Side-chain substitutions in an antibody Fv against the thioesterase YbgC

A protein surface crowded with charges of both signs is a demanding partner: a binder must compensate for the water it strips from each charged group while keeping like charges apart. This site on the acyl-CoA thioesterase YbgC from Planctomycetota poses that problem, with glutamates, aspartates and arginines mixed across strands and loops. All structures and binding effects described here come from computation rather than laboratory measurement.

Target sequence: MALIYEHHLTVPPDAIDGQGHVNNVVYLNWMQDAAVAHSSAQGWTNARYKETGFSWVVRTHTIEYLREAFLNEEITVRTWIANMKKVTSLRRYEIVRDRDEAILAKAATNFAFINRKTAKIMRVPPELINSFEIVPDQT

Starting Fv: VH: EVQLVESGAEVKKPGSSVKVSCKASGGTFEDYGYSWVRQAPGQGLEWMGRINIGRNRIRYAQKFQGRVTITADESTSTAYMELSSLRSEDTAVYYCARTAPLKNLLVMDYWGQGTTVTVSS VL: QSALTQPASVSGSLGQSVTISCTGTSSEVGGDLYVSWYQQHPGKAPNLMIYDTNRASGVSNRFSGSKSGNTASLTISGLQAEDEADYYCSSIAKPRTFVFGGGTKLTVL

In silico complex, binder last:
């Protein structure tokens, strides 16, 4: 079975807007946190990216908001890599409420791989490709 | 009407494996999750793990991580639980239970009849 | 060693009411407590009785669920002989697993 990474959190008070639910921008923060946590669990920490001179840059985010989240809810962000191409990668997310497994949002991020010093697009090196399992989209 | 029918009783030796089946009917198999819960003689209920069919998501209780494998076959509407490296302490009744949300809470709303697994030398 | 604690036994006389408690910890069962209650007669599979504070379909209105803080309660009024059974609470525990309380044996005197 392909590896899907799960990032767990409890909705904190500072995520709540004046309407009493989680601000939509906070979902994007949770996606970033989950992606970093997954990368770190596979040995690709921020420090390692700096040492090697590698970086991913975001080209696009797509977020479909399906349900609201509220204070103290237990949330799981599921994330996986749907593809890794020569110079790009597609990461997908599901944001789930643990209590009832309701899907709160579905999302995707398209990344481009760059040399950190030059900011030029570069090929994803084998050592990075081999650190992640790919969970392809089903058709 | 929803029905969960489990496979028959098993007698196993220590160190072997057992695979219990749970055939679901009366609903759409893919819309639900299926939990496995065991009960040793004179003991309480112990949740082992769950599969969510439509999302192909599996979760195991930490105690059973590495020994339990939960699978499903959508074509036969059947969930399976396999427990390996059996010990005498694994002697229990093994239940399957359909897992579904009711009013924003995930519950085990329908249960199989239970499968007795006896592990003896 | 469950994240949910129940008394081992309770008893009550016919026609009386009893309450079974289920206490969780916020570190293991989340910020807010949500439990479901299951009834099990000897030799039978469990039956869902209560989810949070609602009765499952077909469950007598003698059964009710309530909660306050980190404690949920199952109350059975008008006790009948058939209520003699084991009762389990269950909740989602971190991370996204289920746990059962240790169970409560109800004896109807």
């Amino acid at each position: 079975m392909a590896l899907i990474y799960e990032h767990h959190l409890t909705v904190p008070p500072d995520a709540i807007d004046g309407q009493g639910h989680v601000n939509n921008v906070v979902y994007l923060n949770w996606m970033q946190d989950a992606a970093v946590a997954h990368s770190s669990a596979q040995g690709w920490t921020n420090a390692r990216y700096k040492e090697t001179g590698f970086s991913w840059v975001v080209r696009t985010h797509t977020i479909e908001y399906l349900r609201e989240a509220f204070l103290n809810e237990e949330i799981t962000v599921r994330t996986w890599i749907a593809n890794m191409k020569k110079v790009t990668s597609l990461r997908r997310y599901e944001i789930v409420r643990d209590r009832d497994e309701a899907i709160l949002a579905k999302a995707a991020t398209n990344f481009a791989f760059i040399n950190r010093k030059t900011a030029k697009i570069m090929r994803v090196p084998p050592e990075l490709i081999n650190s992640f399992e790919i969970v392809p989209d089903q058709t | 009407e929803v029905q969960l029918v489990e496979s028959g009783a098993e007698v196993k030796k220590p160190g072997s494996s057992v695979k219990v089946s749970c055939k679901a009917s009366g609903g759409t198999f893919e819309d639900y999750g299926y939990s496995w819960v065991r009960q040793a003689p004179g003991q309480g209920l112990e949740w082992m793990g769950r599969i969510n069919i439509g999302r192909n998501r599996i979760r195991y209780a930490q105690k059973f991580q590495g020994r339990v494998t939960i699978t499903a076959d959508e074509s036969t509407s059947t969930a399976y639980m396999e427990l390996s490296s059996l010990r005498s302490e694994d002697t229990a009744v093994y239940y399957c239970a359909r897992t579904a949300p009711l009013k924003n809470l995930l519950v085990m709303d329908y249960w199989g009849q239970g499968t007795t697994v006896t592990v003896s030398s | 060693q469950s994240a949910l604690t129940q008394p081992a036994s309770v008893s009550g006389s016919l026609g009386q009411s009893v309450t079974i408690s289920c206490t969780g910890t916020s570190s293991e069962v989340g910020g807010d407590l949500y439990v479901s209650w299951y009834q099990q007669h000897p030799g039978k599979a469990p039956n869902l009785m209560i989810y949070d504070t609602n009765r499952a379909s077909g469950v007598s209105n003698r059964f009710s669920g309530s909660k306050s803080g980190n404690t949920a309660s199952l109350t059975i009024s008008g006790l009948q002989a058939e209520d003699e059974a084991d009762y389990y609470c269950s909740s989602i525990a971190k991370p996204r697993t289920f746990v059962f309380g240790g169970g409560t044996k109800l004896t109807v005197l």

Numbering is sequential along each chain and follows no antibody scheme. Binder residues are marked VH or VL, and unmarked residues belong to the target. Each design is compared with its parent, the best design up to that point.

The first design changes VH asparagine 56 to alanine and VH arginine 59 to histidine. The asparagine has no persistent contact, while the arginine forms a salt bridge with Glu6. This variant is predicted to be a weaker binder than the parent. It cannot be placed reliably on the target, and neither substitution can be singled out as the cause.

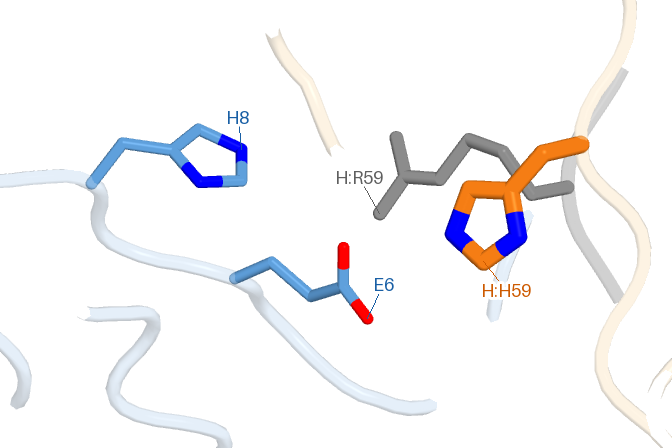
VH arginine 59 to histidine beside Glu6 and His8, with the old side chain gray, the new one orange and target residues blue. In every panel, a dashed line is a polar contact in that particular model; the text follows the consensus of the predictions, so the two can differ.

The next design combines VH leucine 106 to tryptophan with VL lysine 94 to histidine. The leucine lies against Glu101 and shares a backbone hydrogen bond with Arg99, and the lysine pairs with Glu74. The variant shows reduced binding in the prediction. Its geometry is uncertain, but crowding by the indole or loss of the charge pair could be responsible.

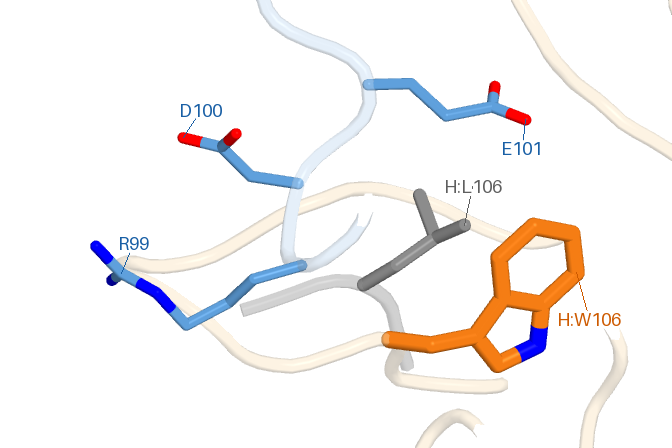
VH leucine 106 to tryptophan, overlaid on the parent's pose, with Arg99, Asp100 and Glu101.

VH leucine 105 to tyrosine alters a CDR-H3 residue that only grazes Arg99 and Asp100. Predicted affinity after this substitution is reduced. No dependable bound structure emerges, and the leucine's light contacts do not explain the result.

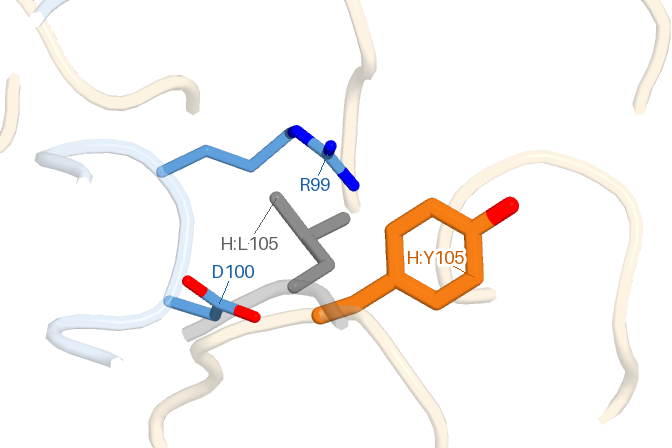
VH leucine 105 to tyrosine, overlaid on the parent's pose, with Arg99 and Asp100.

In CDR-L1, VL glycine 31 to isoleucine accompanies VL tyrosine 34 to arginine. The glycine backbone hydrogen-bonds to Glu74, and the tyrosine rests against Arg99. The modelled association with the target is weaker than in the parent. The new contacts are unresolved. An arginine facing Arg99 might be repelled, though the isoleucine may also contribute.

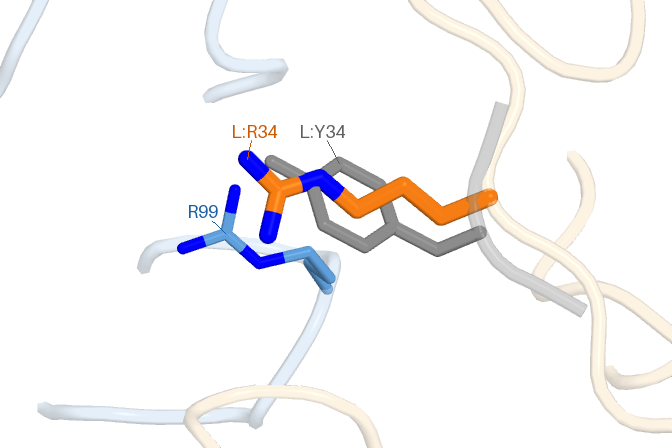
VL tyrosine 34 to arginine beside Arg99.

Another design joins VL glycine 30 to tyrosine with VL arginine 96 to lysine. The glycine just reaches Glu74. The arginine forms salt bridges with Glu6, Asp98 and Glu101, lies against His8 and Thr76, and sits near the like charge of Arg78. This binder is expected to be looser than the parent. Its placement is uncertain. Lysine keeps the charge but may not span several carboxylates as a guanidinium can, and the tyrosine's share is unknown.

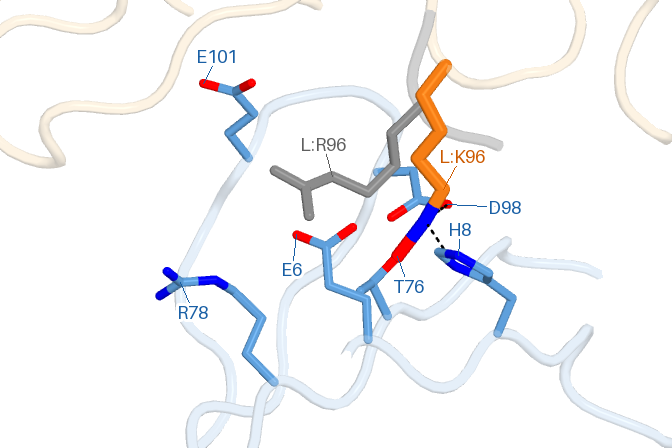
VL arginine 96 to lysine among Glu6, Arg78, Asp98 and Glu101.

VH asparagine 52 to arginine is paired with VL arginine 96 to phenylalanine. The asparagine hydrogen-bonds to Glu101, part of the acidic cluster that VL Arg96 engages. The variant is computed to be a weaker binder than the parent. No trustworthy pose is available, but a phenyl ring cannot offset those acids, which may account for part of the effect.

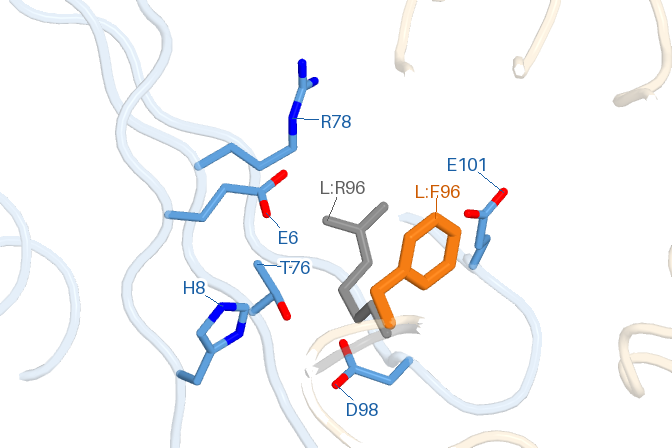
VL arginine 96 to phenylalanine, overlaid on the parent's pose, with Glu6, Asp98 and Glu101.

VH arginine 57 to lysine changes a CDR-H2 residue that presses against Val96 and the similarly charged Arg78. The variant shows reduced predicted binding. Its contacts cannot be assigned. Lysine plausibly retains the repulsion while giving up the flat guanidinium surface used in packing.

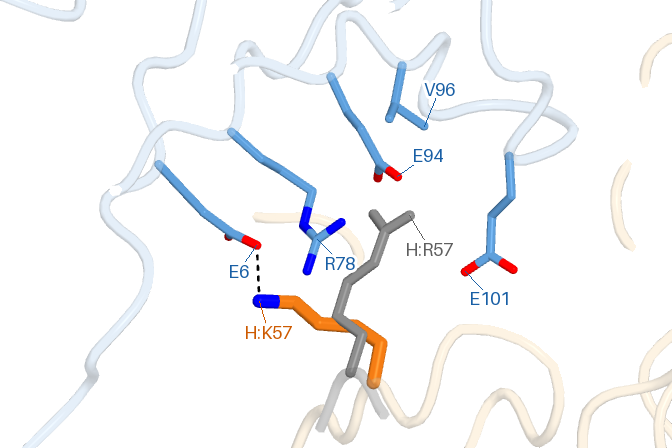
VH arginine 57 to lysine near Arg78, Glu94 and Val96.

VL glycine 31 to lysine adds a side chain where the backbone hydrogen-bonds to Glu74. Predicted affinity is improved, and this design becomes the parent. The lysine lies against Asn72 in place of the earlier contact, so the gain probably comes from added packing. The isoleucine tried here came with another substitution and offers no clean comparison.

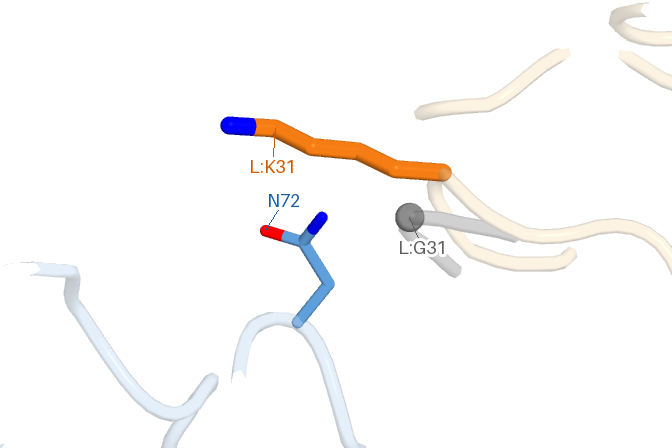
VL glycine 31 to lysine beside Asn72.

VL lysine 94 to histidine, now made alone, replaces a side chain that both touches Glu74 and forms a salt bridge with it. The modelled association is far weaker than in the parent. The variant has no well-defined pose. Histidine, shorter and mostly neutral, probably cannot maintain the charge pair.

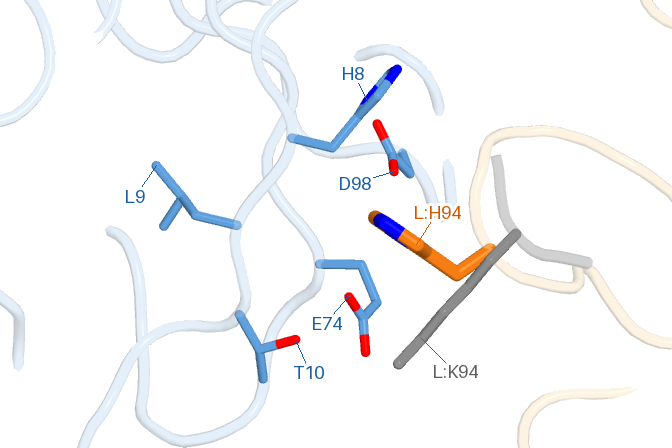
VL lysine 94 to histidine near His8, Thr10 and Glu74.

VH arginine 59 to methionine comes with VH leucine 105 to serine. The arginine pairs with Glu6, and the leucine brushes Arg99 and Asp100. This binder is expected to be much looser than the parent. Without a reliable structure, loss of a polar partner for Glu6 and loss of the leucine's nonpolar bulk both remain possible causes.

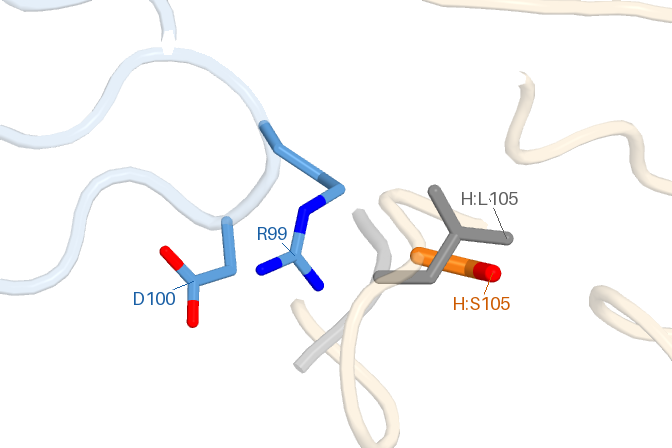
VH leucine 105 to serine, overlaid on the parent's pose, with Arg99 and Asp100.

VH arginine 57 to phenylalanine replaces a residue that, in the current parent, lies against Arg78 and forms a salt bridge with Glu94. The variant is predicted to be a far stronger binder and is carried forward. The ring makes only glancing contact with Met1 and Glu6, but the backbones of VH Arg55 and VH Asn56 gain hydrogen bonds to Arg78. Meanwhile VH Asn52 loses its bond to Glu101, and VL Arg96 its salt bridge with Asp98. Removing the positive charge, which lysine preserved, probably lets the loop settle against Arg78.

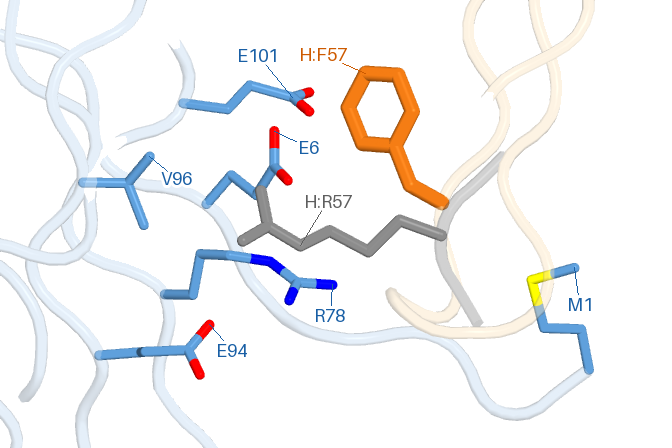
VH arginine 57 to phenylalanine with Met1, Glu6, Arg78 and Glu94.

VL arginine 96 to tyrosine changes a residue that now bridges Glu6 and Glu101 and touches Thr76 and Asp98. The variant shows greatly reduced binding in the prediction. Tyrosine lies against Asp98 and Glu101 and hydrogen-bonds to the latter, but a neutral hydroxyl is apparently a poor replacement for a cation among these acids.

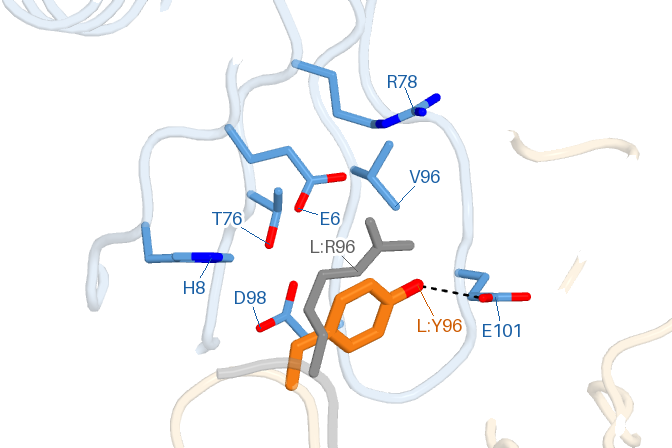
VL arginine 96 to tyrosine among Glu6, Thr76, Asp98 and Glu101.

VH isoleucine 58 to leucine is combined with VH asparagine 104 to aspartate. The isoleucine contacts Met1, and the asparagine's backbone hydrogen-bonds to Arg99. Computed affinity is improved, and both substitutions are kept. The leucine touches Met1 only lightly, while the aspartate retains the backbone bond and adds a salt bridge with Arg99. VL Arg96 also regains its bridge with Asp98. The added charge pairing is a plausible explanation, although neither substitution is tested alone.

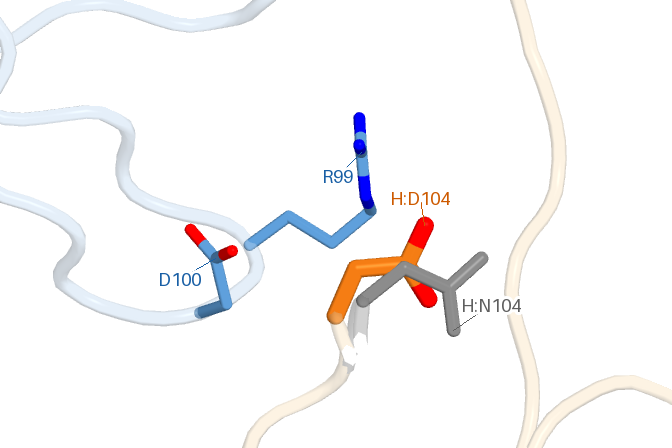
VH asparagine 104 to aspartate beside Arg99 and Asp100.

VH arginine 50 to lysine and VH arginine 59 to histidine alter the salt-bridge partners of Glu101 and Glu6, respectively. The modelled association is stronger than in the parent, and both are carried forward. Lysine keeps the bridge with Glu101, and histidine rests on Glu6 and hydrogen-bonds to it. VH Phe57 now packs against Arg78 and Glu101, and the charge of VH Arg55 is no longer close to Arg78, though VH Asn56 loses its packing with Ile4 and VL Arg96 its packing with Glu6. Smaller side chains and less positive charge may let CDR-H2 fit more closely. The same histidine appeared in the weaker first design, so its effect may depend on its neighbours or be outweighed by them.

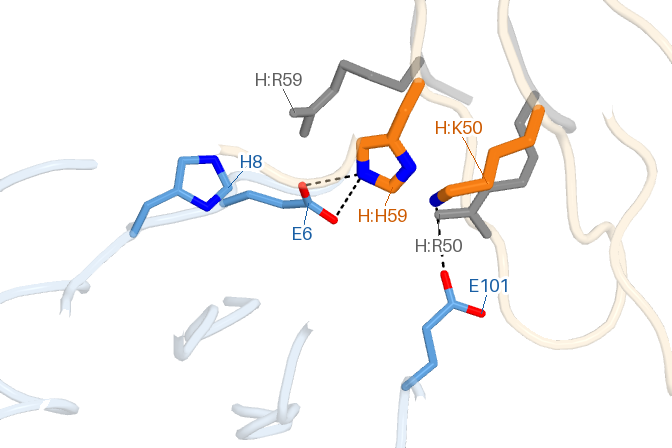
VH arginine 59 to histidine and VH arginine 50 to lysine with Glu6, His8 and Glu101.

VH lysine 50 to valine replaces the side chain paired with Glu101. This binder is expected to be far looser than the parent. Valine makes no lasting contact. VH Phe57 loses its packing with Arg78, VH His59 its packing with Glu6, and VH Asp104 its salt bridge with Arg99, while VH Arg55 again approaches Arg78. A long cationic side chain here seems to hold the surrounding interface in register.

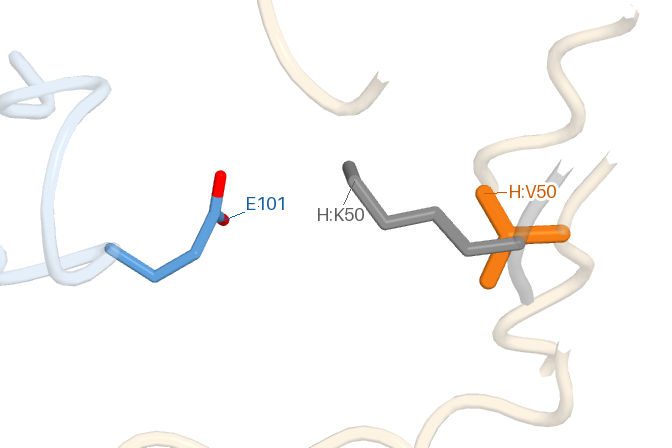
VH lysine 50 to valine near Glu101.

VH histidine 59 to leucine is made together with VL arginine 96 to threonine. The histidine hydrogen-bonds to Glu6, and the arginine bridges Glu6, Asp98 and Glu101. The variant is predicted to be a far weaker binder than the parent. Leucine scarcely reaches Glu6, and threonine only rests against Asp98. VH Leu106 gains contact with Asp100, while VH Asn56 loses a hydrogen bond to the Ala2 backbone. Depriving the acids of polar partners is the likely cost, and both substitutions may share in it.

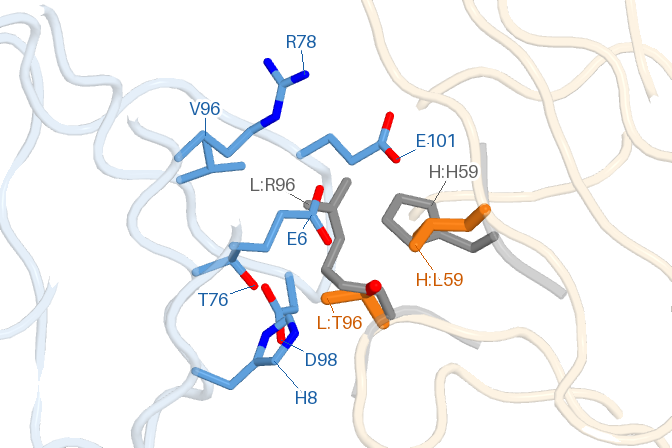
VL arginine 96 to threonine and VH histidine 59 to leucine with Glu6, Asp98 and Glu101.

VL lysine 31 to glutamine changes the residue lying against Asn72. The variant shows essentially unchanged predicted binding, so the parent keeps its lysine. Glutamine makes the same contact, suggesting that packing matters more than charge at this position.

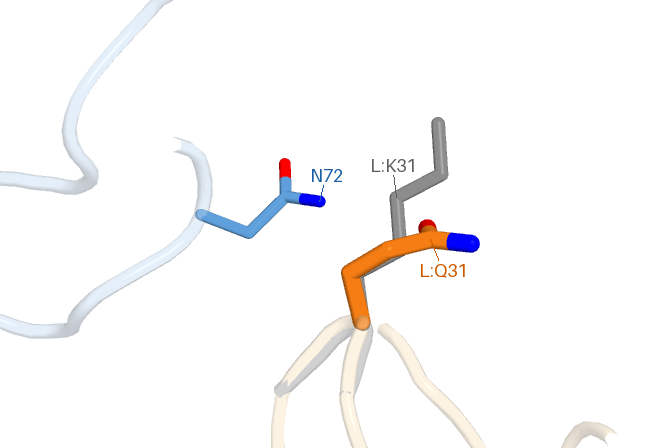
VL lysine 31 to glutamine beside Asn72.

The best design overall carries VH Lys50, VH Phe57, VH Leu58, VH His59, VH Asp104 and VL Lys31. It is predicted to bind far better than the starting Fv, and its interface is modelled with confidence.

Final Fv: VH: EVQLVESGAEVKKPGSSVKVSCKASGGTFEDYGYSWVRQAPGQGLEWMGKINIGRNFLHYAQKFQGRVTITADESTSTAYMELSSLRSEDTAVYYCARTAPLKDLLVMDYWGQGTTVTVSS VL: QSALTQPASVSGSLGQSVTISCTGTSSEVGKDLYVSWYQQHPGKAPNLMIYDTNRASGVSNRFSGSKSGNTASLTISGLQAEDEADYYCSSIAKPRTFVFGGGTKLTVL

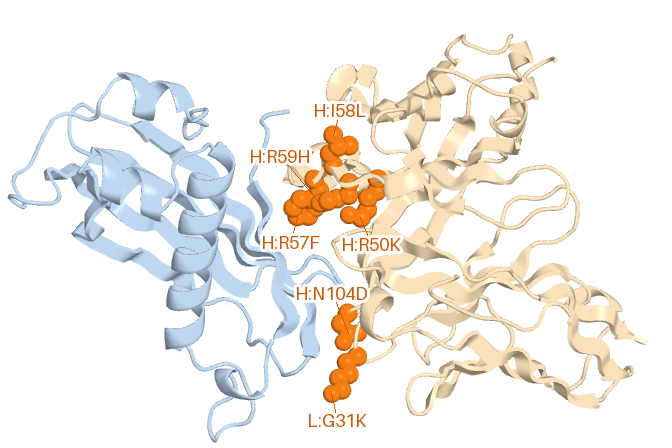
The whole final complex, with the target pale blue, the binder pale orange and side chains that differ from the start as orange spheres.

The predictions favor a binder that places positive charge directly on this target's acids: arginine at VL 96 for Glu6, Asp98 and Glu101, lysine at VL 94 for Glu74, and lysine or arginine at VH 50 for Glu101. Beside Arg78 and Val96 they favor a neutral aromatic ring at VH 57. A polar partner for Glu6 at VH 59 and an aspartate facing Arg99 at VH 104 also appear suitable, although that evidence comes from paired substitutions. At VL 31, either lysine or glutamine supplies a long side chain to lie against Asn72. The best design also retains VH Leu105, VH Leu106 and VL Tyr34 around the loop from Arg99 to Glu101.

The predictions disfavor a cation at VH 57, tyrosine at VH 105, and the uncharged replacements tried at VH 50, VL 94 and VL 96. On this mixed surface, the expected value of a charge depends on which target residues lie next to it.